A histidine on one helix of the target, an ANR family transcriptional regulator from Escherichia coli, was met by both chains of the starting antibody Fv. Aliphatic side chains lay against it while hydrogen bonds reached its backbone. Every structure and binding outcome described here was computed, and none was measured.

Target sequence: MNQDKAIYLENKYFSPANEAVRLEREGDYIGAWKKWNDALHYAKGENIDWCIARAEYCKKTGRF

Starting Fv: VH: QVQLVQSGAEVKKPGASVKVSCKAFGYVFSHTLSHWVRQAPGQGLEWVGWIFLNSRATNYAQKFQGRVTMTRDTSISTAYMELSRLRSDDTAVYYCARKPDNTPIAMIWGQGTMVTVSS VL: DIQMTQSPSSVSASVGDRVTIACRASESIWSGPNWYQQRPGKAPQLLIYAEEDNQSGVPSRFSGSGSGTDFTLTINSLQPEDFATYYCQQIYAPPLTFGGGTKLEIK

Structure prediction before any mutation:
Amino acid sequence: MNQDKAIYLENKYFSPANEAVRLEREGDYIGAWKKWNDALHYAKGENIDWCIARAEYCKKTGRF
Amino acid sequence: QVQLVQSGAEVKKPGASVKVSCKAFGYVFSHTLSHWVRQAPGQGLEWVGWIFLNSRATNYAQKFQGRVTMTRDTSISTAYMELSRLRSDDTAVYYCARKPDNTPIAMIWGQGTMVTVSS
Amino acid sequence: DIQMTQSPSSVSASVGDRVTIACRASESIWSGPNWYQQRPGKAPQLLIYAEEDNQSGVPSRFSGSGSGTDFTLTINSLQPEDFATYYCQQIYAPPLTFGGGTKLEIK
Repeated sequence: MNQDKAIYLENKYFSPANEAVRLEREGDYIGAWKKWNDALHYAKGENIDWCIARAEYCKKTGRF
Repeated sequence: QVQLVQSGAEVKKPGASVKVSCKAFGYVFSHTLSHWVRQAPGQGLEWVGWIFLNSRATNYAQKFQGRVTMTRDTSISTAYMELSRLRSDDTAVYYCARKPDNTPIAMIWGQGTMVTVSS
Repeated sequence: DIQMTQSPSSVSASVGDRVTIACRASESIWSGPNWYQQRPGKAPQLLIYAEEDNQSGVPSRFSGSGSGTDFTLTINSLQPEDFATYYCQQIYAPPLTFGGGTKLEIK
């Protein structure tokens, strides 16, 4: 995988993931849940596990 | 190269259950989501859900919640979808699809399994 | 749930034509949709991931464009092998819903 592609895919993961964190802090658990699921599509390795765990947390905490 | 091979066609009566398998060839282990998608004859594609092959975490579309169960057996690289209390409108081709390991923007598909539900 | 409204449901075109297929999401989505091609009797095949990432081996005549709620698949200079059914799929939030499909037929 060339360097430019790797940076591109990394940014595609972190953009929604960072937004999900921000939305959690604001208490917008539905919004955060959507962003974690969006990030999941670009996740690899342990980030897959993390996105699934955070999405479940948001659903439970937001009671939806 | 990786291939997904699904179990053969099934004919079921209403009220029965069906379990479709999806075996991966070409590598032994996958840290990925396995999706299931169905297509009624002459109709479009409908997402059923996914299972995370590593942890068995699942996400099902609401219309299947309570009737679908997705499982896997990592020792034989196989994912399963079981649909219970079958109705005639469950007649469809059922596809599995999954991302190859470490390739988040690719998808490979099984050949499909026809499930026919008739009286 | 996010609905994906795909139009037209069918289109008749000739080899060499340019065809545009639209897909509208019921709410704004961060990642654009996937696009699939399905030949009769075959499994779908991924063409474009998240509106902008053409799959390996997919000709450059296929392209995705759009943002927010409005997305398109464009096929420039149609070839005989392009006559198939095309689906969009939103990948932003479960359930990962598909559009209704667009059947591209030879005129």

Numbering runs sequentially along each chain rather than by an antibody scheme. Binder residues are marked VH or VL, and unmarked residues, such as that histidine, His41, belong to the target. Each mutant was made from, and compared with, the best design so far, called the reference.

## Mutant 1: VL Ser31

VL serine 31 to phenylalanine was judged a large loss in predicted binding. This CDR-L1 serine had hydrogen-bonded to Asp38, and the mutant could not be placed reliably on the target. The ring removed a hydroxyl and may have been hard to accommodate among its existing neighbours. The starting design remained the reference.

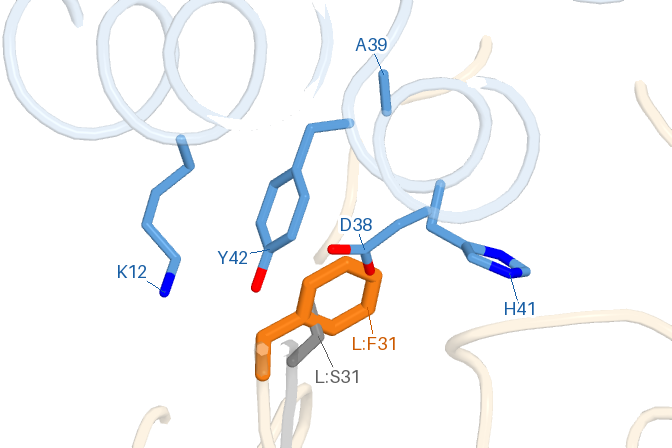
VL serine 31 (gray) to phenylalanine (orange), laid onto the earlier pose, with target Lys12, Asp38, His41 and Tyr42 in blue. Dashes in these pictures mark polar contacts in a single prediction; only those that persist from model to model count as bonds in the text.

## Mutant 2: VL Trp30 and Ala93

Combining VL tryptophan 30 to tyrosine with VL alanine 93 to phenylalanine was predicted to be severely detrimental. The CDR-L1 tryptophan had covered Lys35 and Asp38, and the CDR-L3 alanine had touched Lys34. No dependable complex emerged, so lost surface at one position could not be distinguished from crowding at the other.

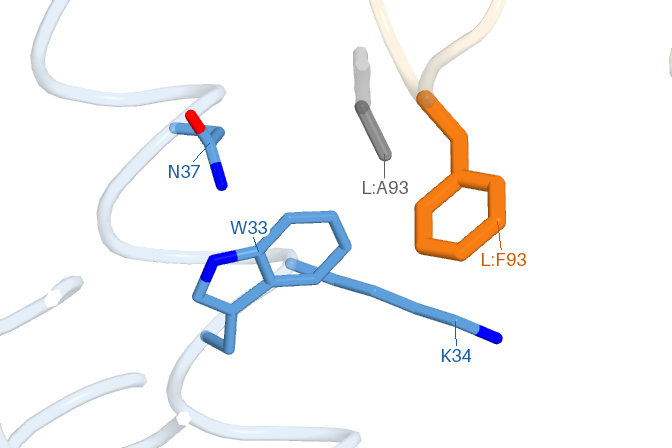
VL alanine 93 to phenylalanine, with target Trp33, Lys34 and Asn37.

## Mutant 3: VL Glu27

VL glutamate 27 to glutamine sharply reduced modelled engagement relative to the reference. The CDR-L1 carboxylate had formed a salt bridge with Lys34. Glutamine offered nearly the same shape but yielded no convincing pose, suggesting that the charge mattered.

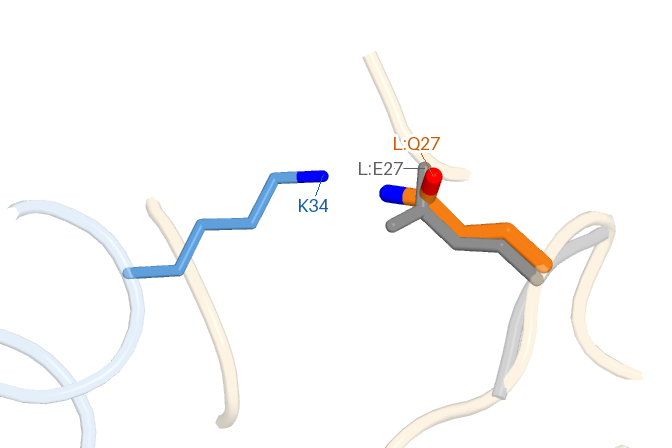
VL glutamate 27 to glutamine, laid onto the earlier pose beside target Lys34.

## Mutant 4: VL Glu52 and Pro94

With VL glutamate 52 to serine and VL proline 94 to threonine, predicted engagement faded greatly. The CDR-L2 glutamate had bonded to Tyr8 and paired with Lys12, while the CDR-L3 proline had rested on Trp33 and Asn37. The mutant's placement was uncertain; shorter reach, lost charge or a looser loop could each have contributed.

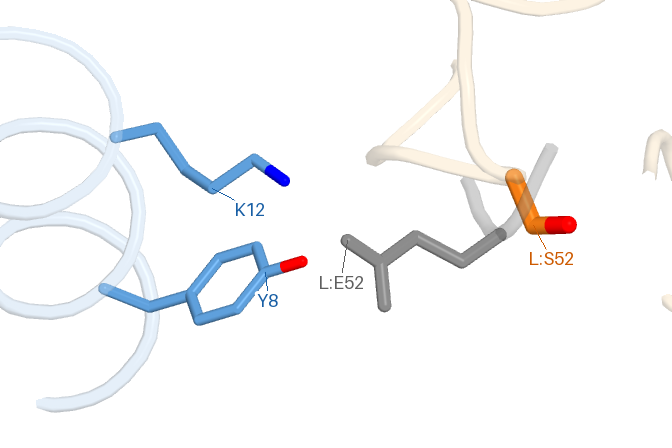
VL glutamate 52 to serine, with target Tyr8 and Lys12.

## Mutant 5: VL Ile91 and Tyr92

For VL isoleucine 91 to asparagine with VL tyrosine 92 to aspartate, the prediction was a large loss of affinity. In CDR-L3, the isoleucine had held His41 through packing and a backbone hydrogen bond, and the tyrosine had lain across Lys34, Lys35 and Asp38. No reliable pose remained. The pair shed nonpolar surface and may have brought a repelling charge near Asp38.

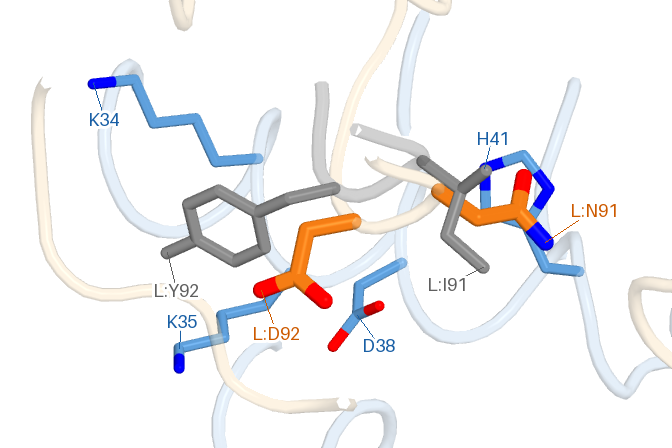
VL isoleucine 91 to asparagine and tyrosine 92 to aspartate, laid onto the earlier pose with target Lys34, Lys35, Asp38 and His41.

## Mutant 6: VH Phe52 and VL Asp53

The computed verdict on VH phenylalanine 52 to isoleucine with VL aspartate 53 to threonine was a heavy loss. The CDR-H2 ring had covered Ile48, Asp49 and target Ile52; the CDR-L2 aspartate had paired with Lys5 and bonded to Tyr8. With two patches altered and no trustworthy structure, neither replacement could be singled out.

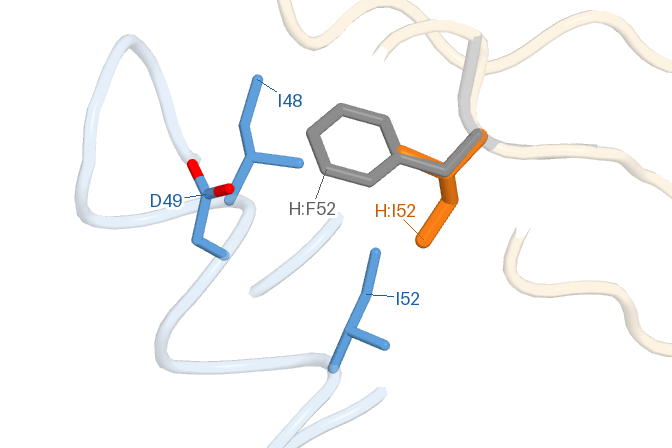
VH phenylalanine 52 to isoleucine, laid onto the earlier pose with target Ile48, Asp49 and Ile52.

## Mutant 7: VH Asn59 and VL Ala50

VH asparagine 59 to leucine with VL alanine 50 to isoleucine was modelled as highly detrimental. The original residues, in CDR-H2 and CDR-L2, had only grazed Asn37 and Tyr42, respectively. Such slight contacts did not explain the result, and the mutant gave no firm pose to inspect.

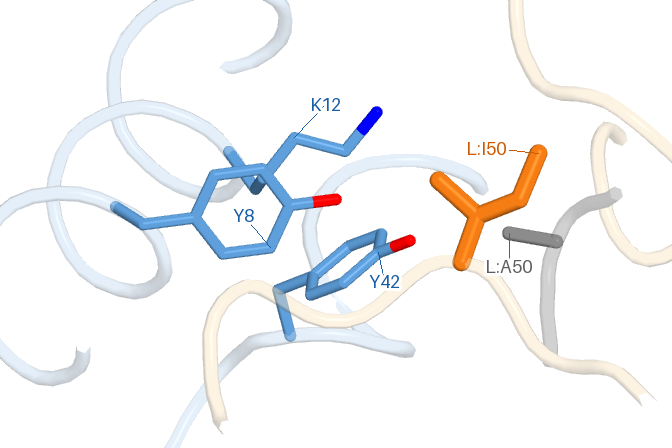
VL alanine 50 to isoleucine, laid onto the earlier pose with target Tyr8, Lys12 and Tyr42.

## Mutant 8: VH Leu33

VH leucine 33 to threonine left predicted engagement far below that of the reference, still the starting design. The CDR-H1 leucine had met Leu40 in a hydrophobic contact. The mutant could not be positioned with confidence, plausibly because threonine was too short and polar to take that role.

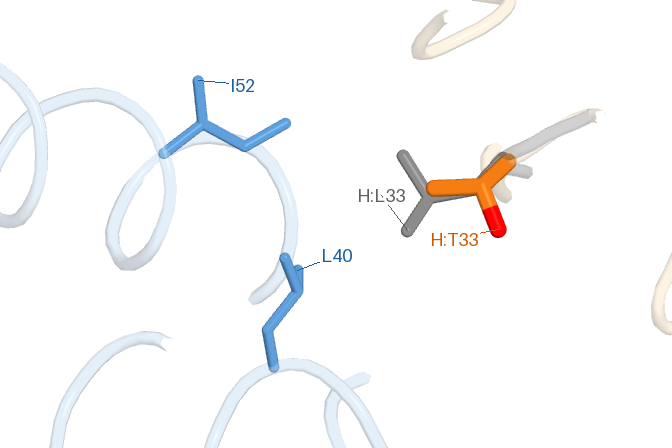
VH leucine 33 to threonine, laid onto the earlier pose with target Leu40 and Ile52.

## Mutant 9: VL Ile91

With VL isoleucine 91 to leucine, predicted engagement intensified greatly. Leucine kept the packing and backbone hydrogen bond to His41. Nearby, VL Trp30 gained a hydrogen bond to Ser15 and contact with Pro16, and VL Tyr92 bonded to Lys35, although VL Glu52 lost its salt bridge to Lys12. Moving the side-chain branch away from the backbone may have let the loops settle more favorably. This mutant became the reference.

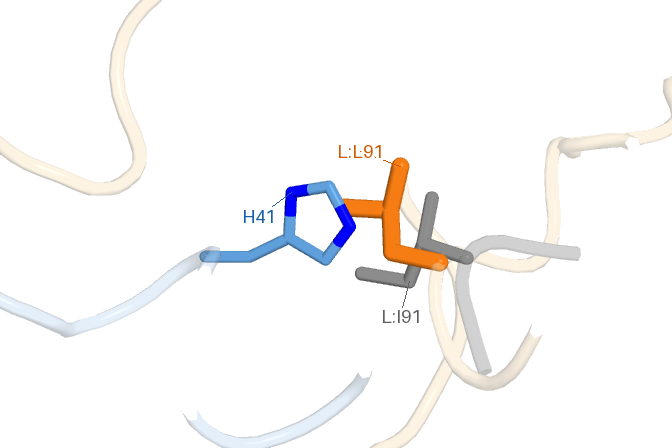
VL isoleucine 91 to leucine, with target His41.

## Mutant 10: VL Glu51

For VL glutamate 51 to aspartate, the predicted outcome was a loss of affinity. The CDR-L2 glutamate had made no lasting contact, whereas aspartate touched and hydrogen-bonded to Tyr8. However, the bonds from VL Trp30 to Ser15 and VL Tyr92 to Lys35 disappeared. The local gain apparently came at the expense of fit elsewhere.

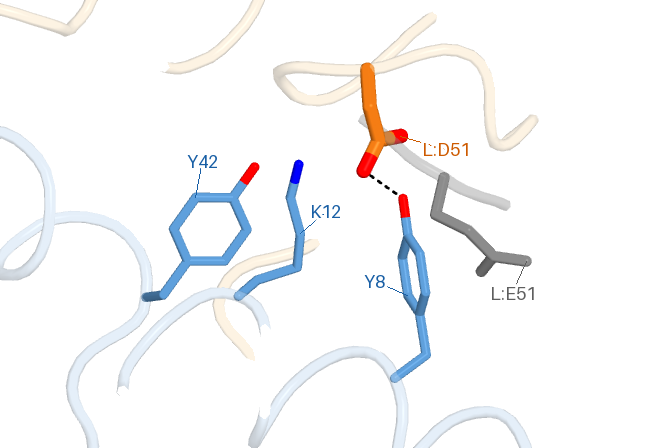
VL glutamate 51 to aspartate, the old binder laid onto the new pose, with target Tyr8, Lys12 and Tyr42.

## Mutant 11: VH Phe52 and VL Trp30

VH phenylalanine 52 to isoleucine with VL tryptophan 30 to serine was judged a large predicted loss. The tryptophan had bonded to Ser15 and spanned Pro16, Glu19, Lys35 and Asp38, far more than serine could cover. The ring over Ile48 was removed too, so either change might have accounted for the unresolved pose.

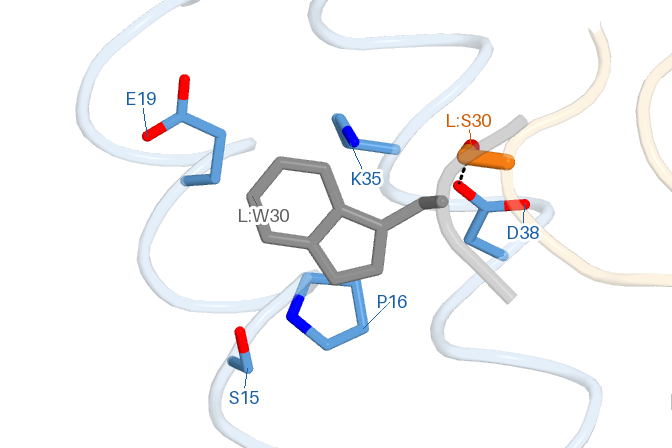
VL tryptophan 30 to serine, with target Ser15, Pro16, Glu19, Lys35 and Asp38.

## Mutant 12: VH Phe52 and Ala57

VH phenylalanine 52 to isoleucine with VH alanine 57 to valine was computed to be strongly detrimental. The CDR-H2 alanine had merely brushed target Ile52 and Glu56, and no credible complex was obtained. Suspicion again fell on losing the flat aromatic face, although that replacement was never examined alone.

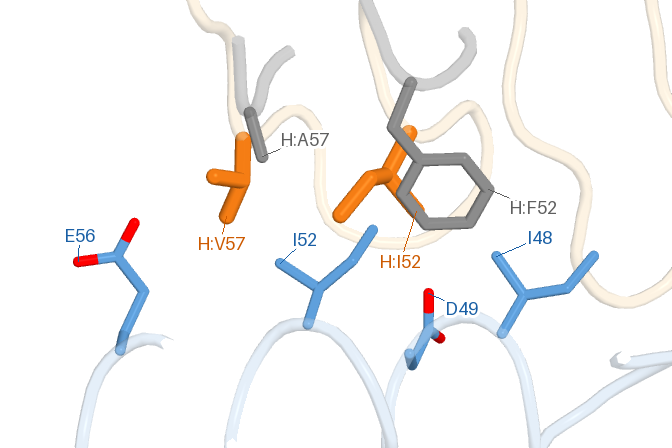
VH phenylalanine 52 to isoleucine and alanine 57 to valine, with target Ile48, Asp49, Ile52 and Glu56.

## Mutant 13: VL Tyr92

VL tyrosine 92 to tryptophan greatly reduced expected engagement. Tyrosine had lain against Lys34 and Asp38, bonded to Lys35 and shared a backbone hydrogen bond with Asp38. The mutant had no well-defined placement, perhaps because the indole was too broad and lacked the hydroxyl.

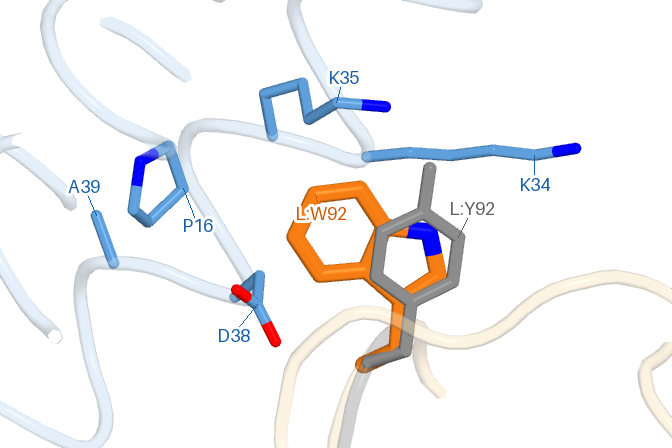
VL tyrosine 92 to tryptophan, laid onto the earlier pose with target Pro16, Lys34, Lys35 and Asp38.

## Mutant 14: VL Ser31

With VL serine 31 to isoleucine, predicted engagement faded. The hydrogen bond to Asp38 gave way to packing against Asp38 and His41. VL Tyr49 gained packing with His41 and VL Glu52 recovered Lys12, but VH Trp50 left Leu40, and the bonds to Ser15 and Lys35 were lost. The branched side chain seemed to fit only by disturbing other contacts.

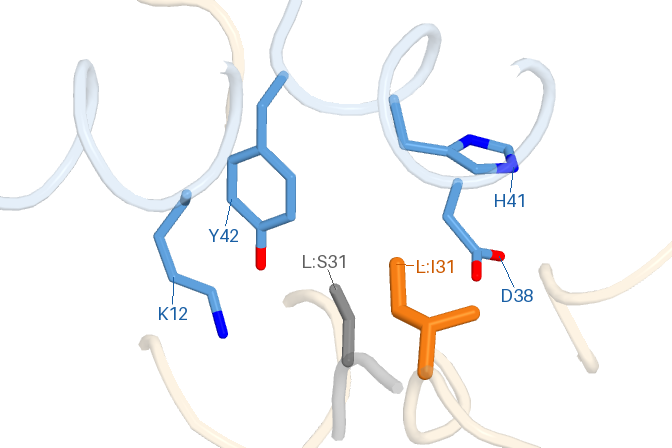
VL serine 31 to isoleucine, with target Lys12, Asp38, His41 and Tyr42.

## Mutant 15: VL Leu91 and Pro94

For VL leucine 91 to lysine with VL proline 94 to serine, a large loss of affinity was predicted. The Fv adopted a different pose: lysine left His41 and only skimmed Ile48, while serine kept none of the proline's hold on Trp33 and Asn37. Together, the polar replacements probably removed a nonpolar footing for CDR-L3.

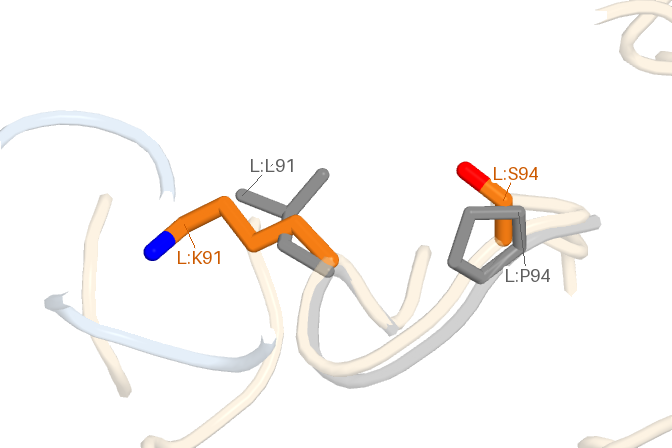
VL leucine 91 to lysine and proline 94 to serine, the old binder laid onto the new pose, with no target residue near enough to draw.

## Mutant 16: VL Leu96

The computed verdict on VL leucine 96 to aspartate was roughly neutral. This CDR-L3 leucine had leaned on His41, which aspartate scarcely reached, so that contact appeared dispensable. The replacement was not carried forward.

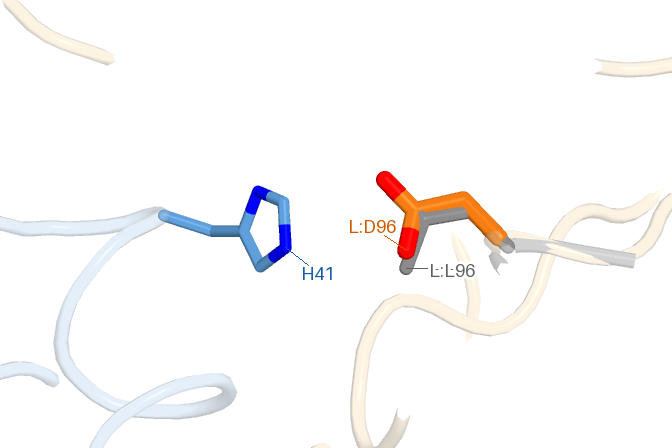
VL leucine 96 to aspartate, with target His41.

## Mutant 17: VL Ser31 and Tyr92

VL serine 31 to phenylalanine with VL tyrosine 92 to threonine was predicted to be beneficial. The new ring lay among Lys12, Pro16, Asp38 and Tyr42. Threonine stayed against Lys34 and Asp38 and hydrogen-bonded to the latter, as the serine had done. VL Glu52 regained its salt bridge to Lys12, while VL Trp30 lost its bond to Ser15.

The same phenylalanine had fared badly in mutant 1. Threonine may have made room for it while satisfying Asp38, though VL Leu91 was now also present. Both replacements entered the reference.

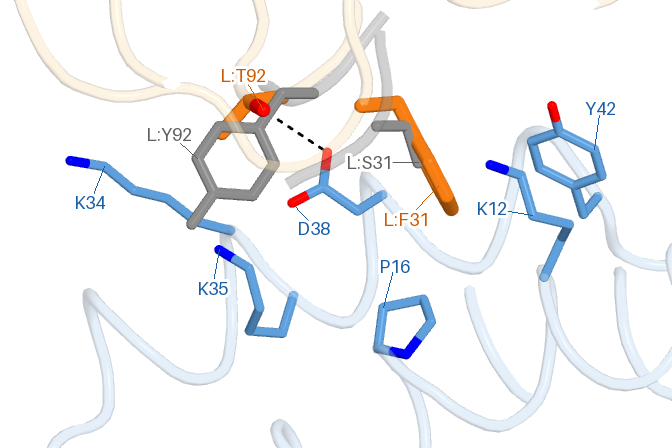
VL serine 31 to phenylalanine and tyrosine 92 to threonine, with target Lys12, Pro16, Lys34, Asp38 and Tyr42.

## Mutant 18: VL Thr92

VL threonine 92 to arginine sharply reduced modelled engagement relative to the reference. Arginine formed a salt bridge with Asp38 but brought its positive charge close to Lys35, and VL Trp30 lost contact with Ser15, Pro16 and Glu19. Repulsion and bulk probably outweighed the new ion pair.

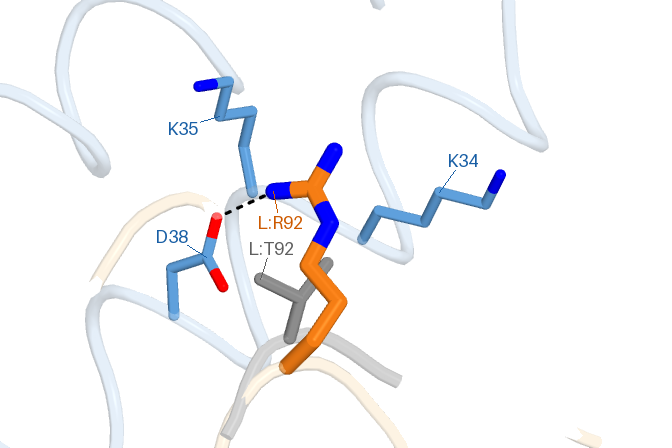
VL threonine 92 to arginine, with target Lys34, Lys35 and Asp38.

## What the predictions favored

Mutant 17 ranked highest, carrying VL Phe31, VL Leu91 and VL Thr92. Its predicted binding was far better than that of the starting design, and its interface was modelled with moderate confidence.

Final Fv: VH: QVQLVQSGAEVKKPGASVKVSCKAFGYVFSHTLSHWVRQAPGQGLEWVGWIFLNSRATNYAQKFQGRVTMTRDTSISTAYMELSRLRSDDTAVYYCARKPDNTPIAMIWGQGTMVTVSS VL: DIQMTQSPSSVSASVGDRVTIACRASESIWFGPNWYQQRPGKAPQLLIYAEEDNQSGVPSRFSGSGSGTDFTLTINSLQPEDFATYYCQQLTAPPLTFGGGTKLEIK

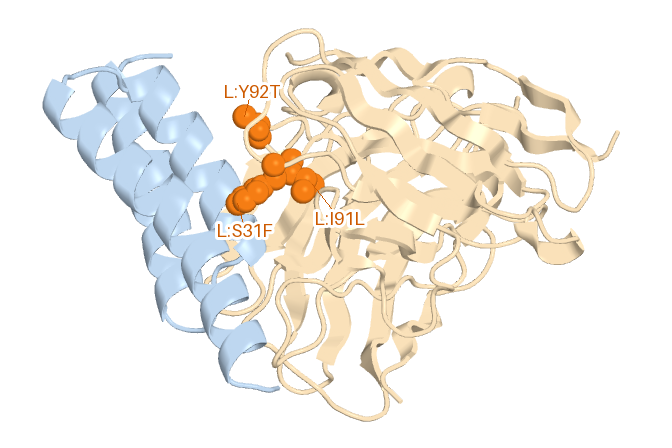
The whole final complex, with the target pale blue, the binder pale orange and side chains differing from the start as orange spheres.

The predictions favored a nonpolar side chain at VL 91 against His41, with leucine well ahead of isoleucine. Around Asp38, they favored a broad tryptophan at VL 30 and phenylalanine at VL 31 paired with a small hydrogen-bonding threonine at VL 92. They also favored an acid at VL 27 for Lys34 and a hydrophobic leucine at VH 33 for Leu40.

Other preferences rested on paired replacements and were less certain: an aromatic ring at VH 52 over the Ile48 patch, proline at VL 94 against Trp33, and acids at VL 52 and VL 53 near Tyr8 and Lys12.

The changes to avoid, by these predictions, were tryptophan or arginine at VL 92, a larger hydrophobic residue at VL 31 on its own, aspartate at VL 51 and, probably, polar side chains at VL 91. On this surface of closely spaced opposite charges, a new contact had to be weighed against the neighbouring contacts it displaced.